# Shaping a minibinder against a bacterial DUF1579 protein

The target, a bacterial DUF1579 domain-containing protein: MRQLLAAALFAALLSPAQAATPAELFDFWIGDWIVTWQNANGSPGRAHNRVGKILDGQVIEENFEGDPASAPRLLGRSLSVLDKAGVWRQAWADNQGGFFALTGSSIGETRIFATDFKPVGEQLNGQRMRFYDIKPDSFNWDWEGSNDGGKTWALLWRLHYQRARS

The starting design, a 90-residue helical minibinder: DELKELIQQAVQLLKAFKNGEVSVFFFAMQYLRLLQEIKQLTDNEELIKMLEELFDKVQAFADDPDDDAVDELMDFIDKVISELEEYLKQ

Structure prediction before any mutation:
């Protein structure tokens, strides 16, 4: 009687639904990825994104390389780190003049990097990326904008990630 | 003036995007910035509405990028370029 109750209680307490620690929030993103999208001129877009840990395992380095046939070819890099205040931070730069400073977070299973909101007249403008539908070998990625401080978000670009064969 | 400079930048951006010279990512970010800055400098409702409608078509393409969405976006870009170039002549 008591052993059965204890086993059931321990099994519930040991369920695999445990939350990721702050340091593990972006571990799913580590790896080599094939990235696909549709360009506005109808042509397919494709890239490799190599994401790994550097600097004694403390920093996530992203190397996004559009395939040469995916004109215009987007080449970008980011560095992401869990800072001493326990906040994920990212800096992104690319070959088309893009630069973003971003703060990482999560909502349920969705992972997010977002800019600060900047007042522009009566608007509060910001952008974010969302990593969602996260599975061991795939996820989706949306780049979004908001002009109301994050109350609503407009989709700007959708990417599909598939883990490259190792 | 400042408004005309922003409108000139919008025309150049739209042409570059139509010609495949910039990525969707770069276009969407710069277009959003220009739209927001133009809205601060004018009360011209017709101009703002046109620029916002183009942004809506960009979002529709991002959500479901099929051949009809591509054609609709490109046709509307041509219209917007024409209207903005007319504005610059005034």
């Amino acid at each position: 009687m008591r052993q059965l109750l204890a086993a059931a209680l321990f099994a519930a307490l040991l369920s695999p639904a445990q939350a990721a620690t702050p340091a593990e929030l972006f571990d799913f993103w580590i790896g080599d990825w094939i990235v696909t999208w549709q360009n506005a001129n109808g042509s397919p877009g494709r890239a490799h994104n190599r994401v790994g840990k550097i600097l004694d395992g403390q920093v996530i380095e992203e190397n996004f390389e559009g395939d040469p046939a995916s004109a215009p070819r987007l080449l970008g890099r980011s560095l992401s780190v869990l800072d001493k205040a326990g906040v994920w931070r990212q800096a992104w730069a690319d070959n088309q003049g893009g630069f973003f400073a971003l703060t990482g977070s999560s909502i349920g299973e969705t992972r997010i990097f977002a800019t600060d909101f900047k007042p522009v007249g009566e608007q509060l403008n910001g952008q974010r990326m969302r990593f969602y539908d996260i599975k061991p070998d795939s996820f989706n990625w949306d780049w979004e904008g908001s002009n109301d401080g994050g109350k609503t978000w407009a989709l700007l670009w959708r990417l599909h990630y598939q883990r490259a064969r190792s | 003036d400042e408004l005309k400079e922003l409108i000139q930048q919008a025309v150049q951006l739209l042409k570059a995007f139509k010609n495949g010279e910039v990525s969707v990512f770069f276009f969407a970010m710069q277009y959003l910035r220009l739209l927001q800055e133009i809205k601060q400098l004018t009360d011209n409702e017709e101009l703002i509405k046109m620029l916002e409608e183009l942004f809506d078509k960009v979002q529709a393409f991002a959500d479901d990028p099929d051949d009809d969405a591509v054609d609709e976006l490109m046709d509307f870009i041509d219209k917007v370029i024409s209207e903005l170039e007319e504005y610059l002549k005034q």

The site consists of strands bearing the target's F100, W143, L156 and W157, bordered by loops that include Q38, A40, Q96 and N147. The binder meets it mainly with helices 2 and 3. All structures and effects on binding here come from a computational model, with nothing measured. Each design is compared with the baseline, the best design up to that point.

## V24A + F26K

In helix 2, the binder's V24 rests against target W157, and its F26 against target Q96. What happens when one shrinks and the other takes a charge?

Prediction: Binding is expected to diminish sharply, and no reliable bound arrangement emerges. Lost nonpolar packing is a plausible cause, though either mutation could be responsible. The baseline stays.

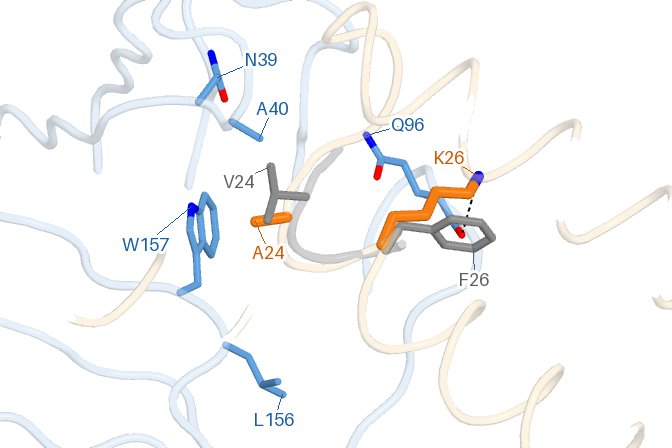
V24A + F26K near target W157 and Q96, with old side chains gray, new ones orange and target residues blue. Throughout, dashed lines are the polar contacts of just the one model drawn; the text goes by what most predictions agree on, which may be fewer bonds.

## L35G + D63A

The binder's L35, in helix 2, has no consistent partner, while its D63, in helix 3, forms a salt bridge with target R158. Does removing both side chains matter?

Prediction: Modelled binding is about the same, so neither mutation is kept. G35 makes no lasting contact, and A63 hydrogen-bonds to target R158 through its backbone. The salt bridge appears dispensable.

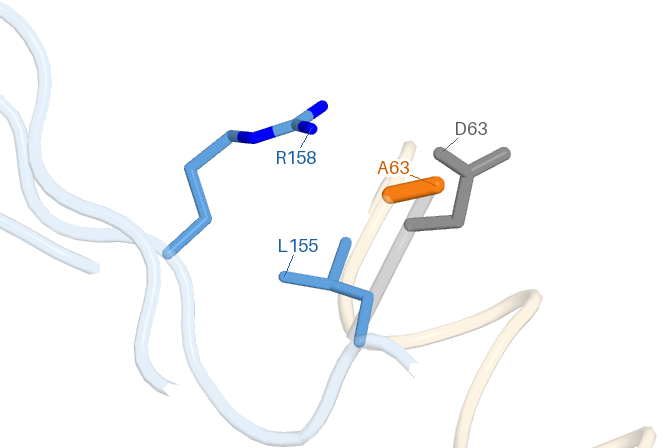
D63A beside target L155 and R158.

## A62K

The binder's A62, in helix 3, sits against target L155 and L156. What does a lysine do here?

Prediction: It is predicted to diminish binding greatly, leaving no trustworthy pose. A long, charged side chain probably fits poorly against these leucines. Alanine stays.

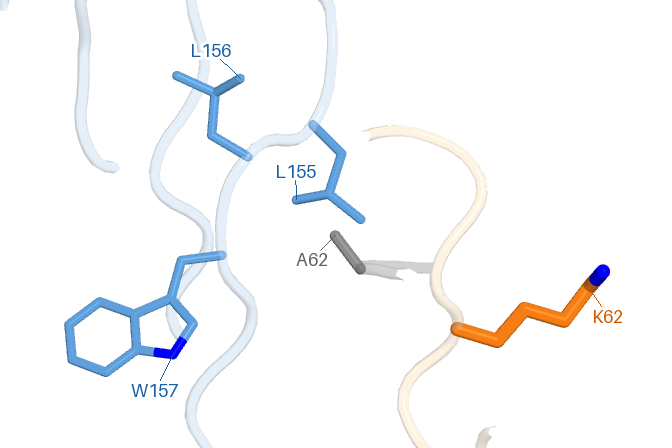
A62K laid onto the earlier design's pose, near target L155, L156 and W157.

## V24L + A28R

The binder's V24 touches target W157, and A28, one turn along, touches target L156. How do larger residues fare?

Prediction: Computed binding falls steeply, and the model cannot place the binder with confidence. Arginine may bury a charge against the target's leucine, or L24 may crowd its tryptophan. Both are dropped.

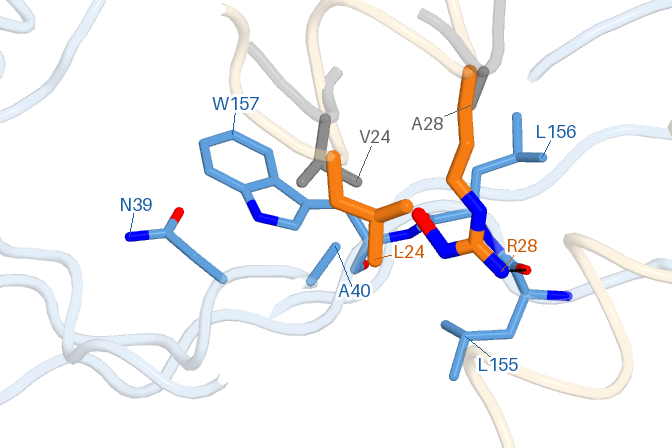
V24L + A28R near target L156 and W157.

## G20A + D63A

The binder's loop residue G20 grazes target A71 and P72, and its D63 pairs with target R158. What if both become alanine?

Prediction: The pair is predicted to boost binding and becomes the baseline. A20 only brushes target N41, A71 and P72, while the A63 backbone bonds to target R158. The earlier neutral design with D63A hints that G20A helps, perhaps by stiffening the loop, but the contacts do not explain the gain.

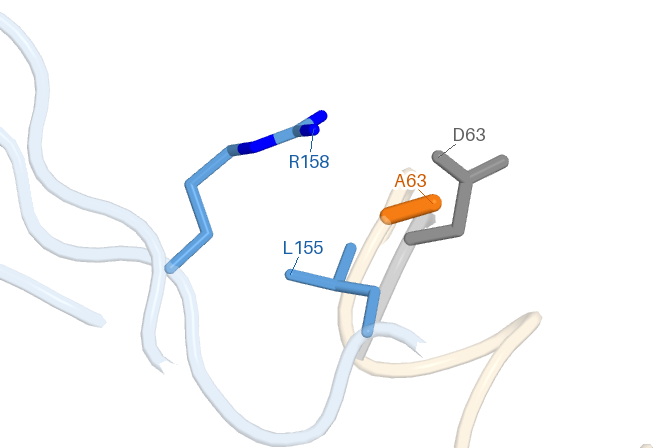
D63A with target L155 and R158.

## L32F

The binder's L32, in helix 2, has no steady contact with the target. What changes with an aromatic ring?

Prediction: A boost in binding is predicted, and F32 is carried forward. The ring lies on target G145, S146 and L156, probably covering surface that glycine's lack of a side chain leaves open. The binder's Q36 also reaches target N147, and its Q40 meets target Q123.

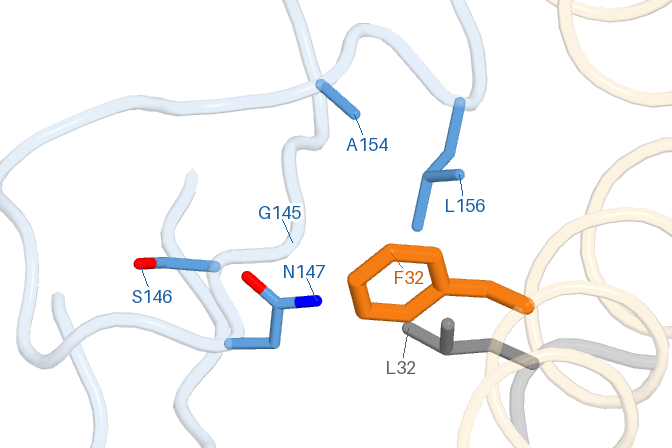
L32F near target G145, S146 and L156.

## Q36N

The binder's Q36 now hydrogen-bonds to target Q123 and N147 and leans on the latter. What follows from shortening it by one carbon?

Prediction: This is predicted to boost binding, so N36 joins the baseline. It packs against both target residues, bonding to N147 and, through its backbone, to Q123. The binder's F32 adds contact with target A154. The shorter amide may let helix 2 settle closer.

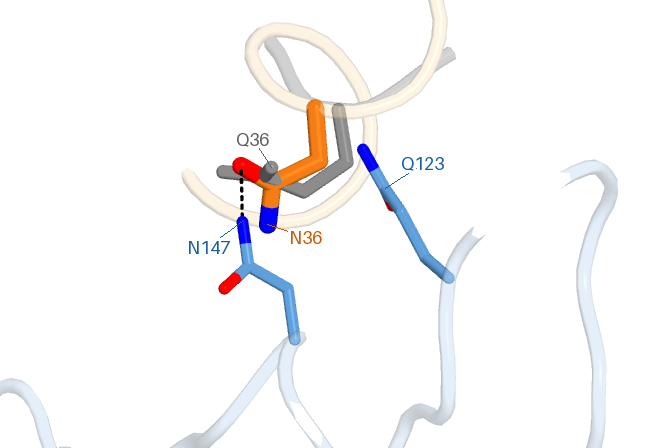
Q36N with target Q123 and N147.

## E21I

The binder's loop residue E21 only skims target P72. How does a hydrophobic replacement compare?

Prediction: Binding is predicted to diminish, and glutamate stays. I21 also just skims the proline. Elsewhere, the binder's A63 regains a backbone bond to target R158, and its D64 loses a bond to target H160. Isoleucine may be left exposed with little to pack against.

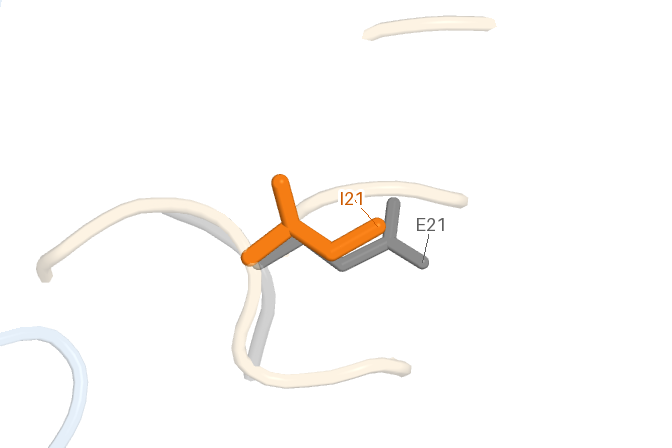
E21I, with no target residue close enough to be drawn.

## Q40N + Q59L

The binder's Q40, in helix 2, hydrogen-bonds to target Q123 and the backbone of V120 and E122. Its Q59, in helix 3, bonds to the backbone of target L155. Can asparagine and leucine stand in?

Prediction: Expected binding diminishes drastically, with no dependable pose, and both glutamines stay. Asparagine may be too short to reach, and leucine's side chain cannot hydrogen-bond. Their separate effects are unknown.

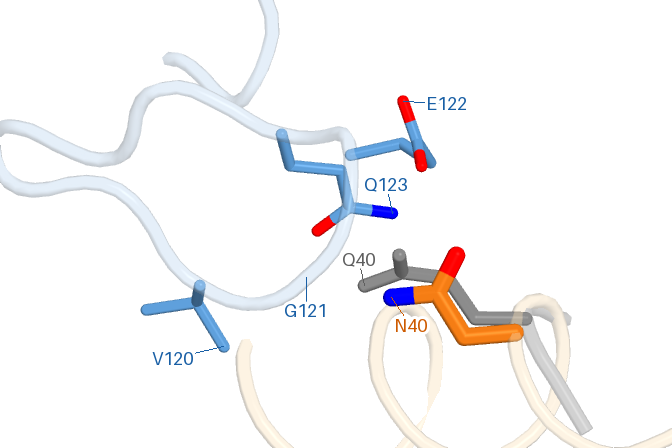
Q40N laid onto the earlier design's pose, near target V120, E122 and Q123.

## N36T + P65Y

The binder's N36 engages target Q123 and N147, and its loop residue P65 rests on target Q38. What do threonine and tyrosine bring?

Prediction: Together they are predicted to diminish binding and are discarded. Y65 still packs against target Q38 and bonds to it through its backbone, but T36 hardly reaches its neighbors. The binder's Q40 also loses bonds to target E122 and Q123. A loosened polar patch could be the cause, though losing proline's rigidity may contribute.

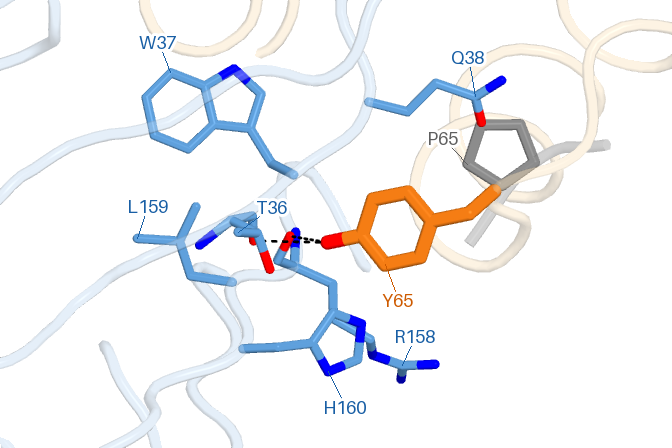
P65Y near target W37, Q38 and R158.

## N19K + S23T

The binder's N19, in helix 1, has no regular partner, and S23, in the following loop, hydrogen-bonds to target Q96. What is the effect of lysine and threonine?

Prediction: Modelled binding gets a boost, and both are kept. K19 stays clear of the target. T23 retains the bond, adds another from its backbone, and nestles against target P72, L74 and Q96. Its extra methyl group is a plausible contributor, although it is not tested alone.

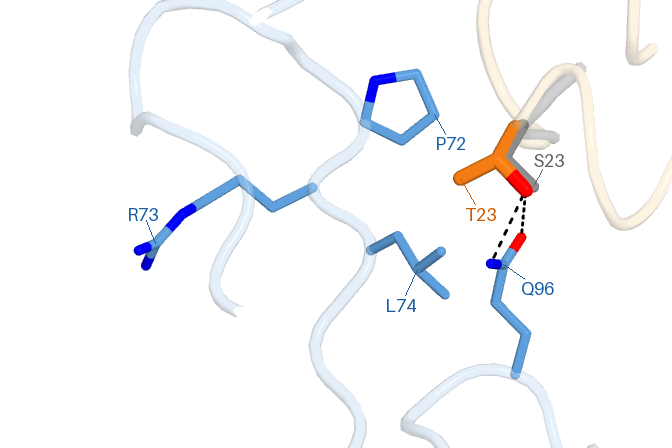
S23T with target P72, L74 and Q96.

## V24S + A62Y

The binder's V24 lies against target W157. Its A62 touches target L155 and L156 and shares a backbone bond with R158. How do serine and tyrosine fare?

Prediction: They are expected to diminish binding, leaving the baseline unchanged. S24 still touches target W157 and bonds to N39, while Y62 contacts target L155 through W157. The backbone bonds from binder positions 62 and 23 disappear. Tyrosine's bulk may shift the binder, or serine may suit the tryptophan less well.

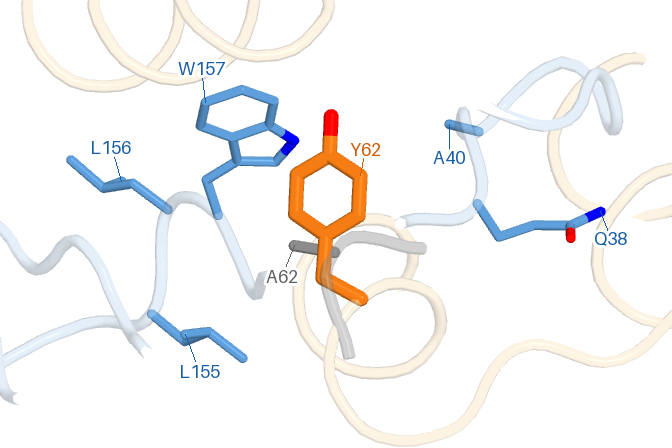
A62Y near target L155, L156 and W157.

## M29I + N36D

In helix 2, the binder's M29 contacts target F100 and W143, and its N36 bonds to target Q123 and N147. What about a branched side chain and an acid?

Prediction: Computed binding holds roughly level, and neither is adopted. I29 touches only target W143, and D36 rests on target N147 without the hydrogen bonds. These contacts may be nonessential, or offset as the binder's F32 reaches target N147 and its V70 reaches target G42.

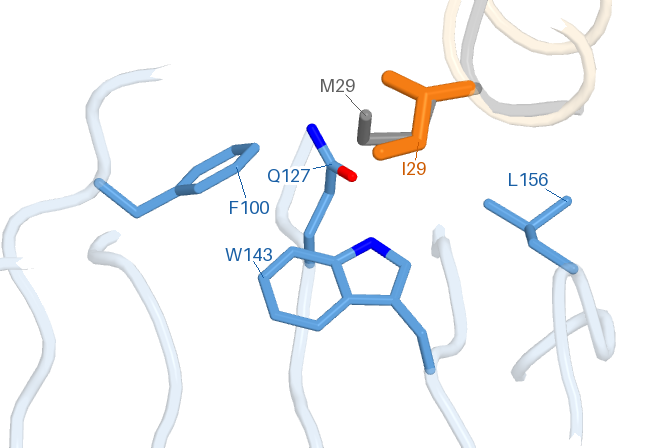
M29I near target F100, Q127 and W143.

## P65A + K79E

The binder's P65 touches target Q38, while its K79, in helix 4, has no persistent contact. Do an alanine and a charge reversal make a difference?

Prediction: Predicted binding is essentially unchanged, as is the baseline. A65 keeps the contact with target Q38, and E79 finds no partner. Neither original side chain seems essential.

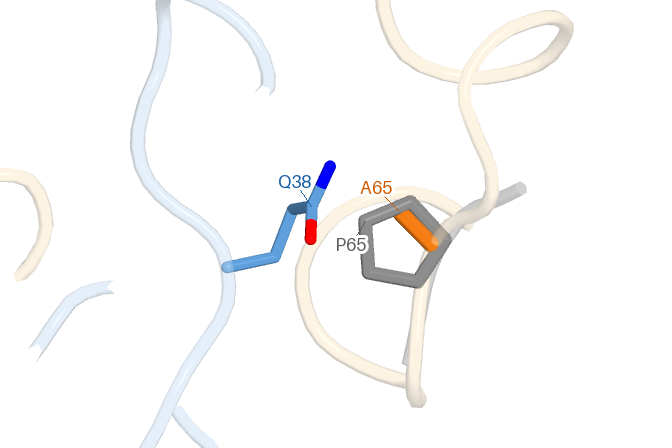
P65A beside target Q38.

## M29S + F55L

The binder's M29 meets target F100 and W143, and its F55, in helix 3, meets target A154 and L156. What happens when both get smaller?

Prediction: The combination is predicted to boost binding and is carried forward. S29 hydrogen-bonds to target Q127 and W143, while L55 scarcely touches its former partners. The binder's Q40 trades some bonds for packing against target V120. Serine may satisfy the target's polar groups, or reduced bulk may ease the fit; neither mutation can be credited alone.

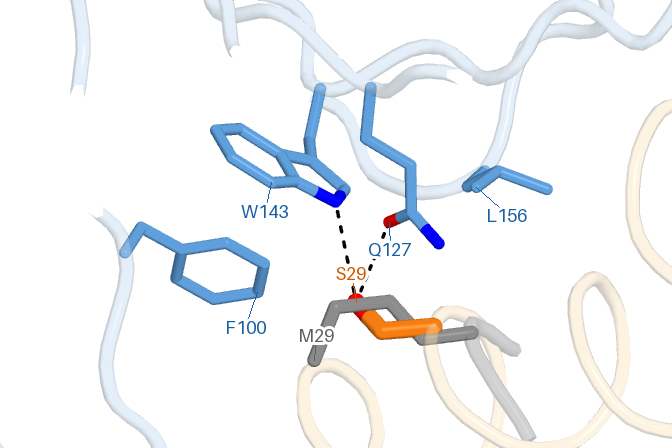
M29S with target F100, Q127 and W143.

## F26R + F76Q

The binder's F26 leans on target Q96, and its F76, in helix 4, makes no stable target contact. How do polar replacements compare?

Prediction: Binding is expected to get a boost, and both enter the baseline. R26 keeps the packing and adds a hydrogen bond to the backbone of target Q96, which a phenyl ring cannot offer. That may explain the gain, though Q76, still without a partner, could act indirectly.

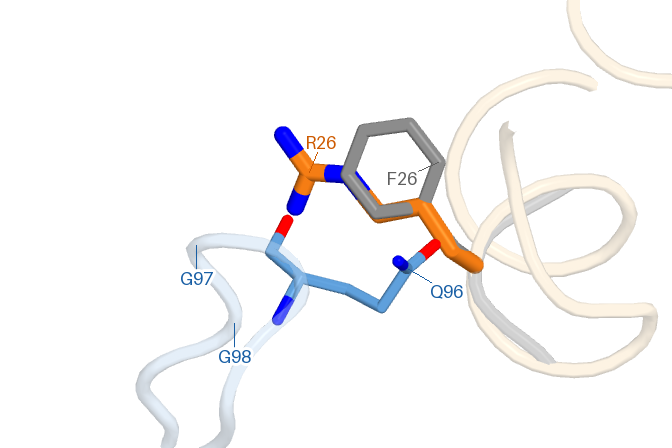
F26R near target Q96, G97 and G98.

## A20V + F32L

The binder's A20 now rests on target A71, and its F32 covers target Q127, G145, S146 and L156. What do valine and leucine do?

Prediction: They are predicted to diminish binding severely and are not kept. V20 merely grazes target A71 and P72, L32 reaches only target G145 and L156, and the binder's S29 loses its backbone bond to target Q127. Losing the ring is a likely cause, given the earlier gain from L32F alone, though valine may add to the drop.

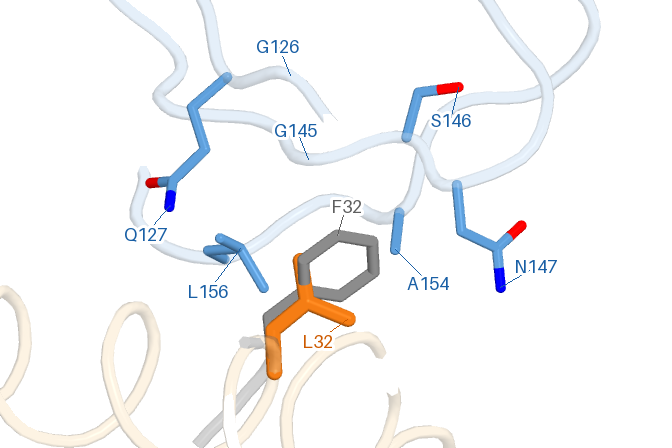
F32L near target Q127, G145, S146 and L156.

## What this target wants from a binder

The best design carries N19K + G20A + S23T + F26R + M29S + L32F + Q36N + F55L + D63A + F76Q. It is predicted to bind far better than the start, with a confidently modelled interface.

Its sequence: DELKELIQQAVQLLKAFKKAEVTVFRFASQYFRLLNEIKQLTDNEELIKMLEELLDKVQAFAADPDDDAVDELMDQIDKVISELEEYLKQ

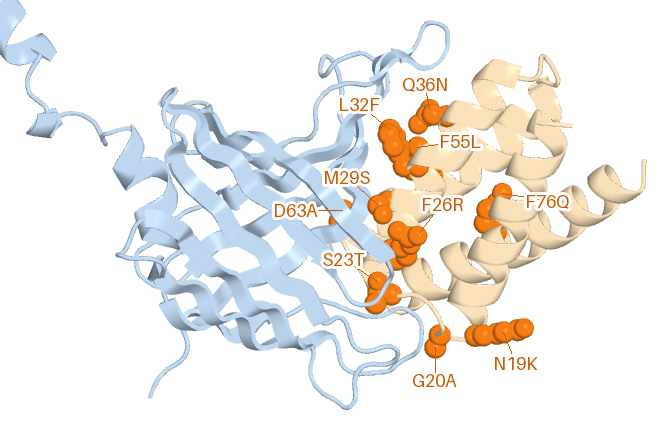
The final complex, with the target pale blue, the binder pale orange and side chains that differ from the start as orange spheres.

The predictions favor a nonpolar center. The binder's F25 lies against target F100, W143 and W157, and its F32 covers target G145, S146 and L156. The compact binder residues V24, A28 and A62 fit against the target's L155 to W157 stretch. The binder's F17, F61, V70 and M74 gather around target A40, though they, like F25, are never varied.

Around that center, the predictions favor polar side chains of suitable reach: binder T23 and R26 at target Q96, S29 at target Q127, N36 at target Q123 and N147, and Q40 and Q59 at the target's backbone. Among the adopted mutations, only L32F and Q36N are tested alone.

The predictions argue against lysine at binder position 62 and isoleucine at 21. Paired mutations also suggest avoiding bulk at 28 or 62, replacing V24, removing the ring at 32, or changing Q40 and Q59 together. The salt bridge to target R158 appears unnecessary.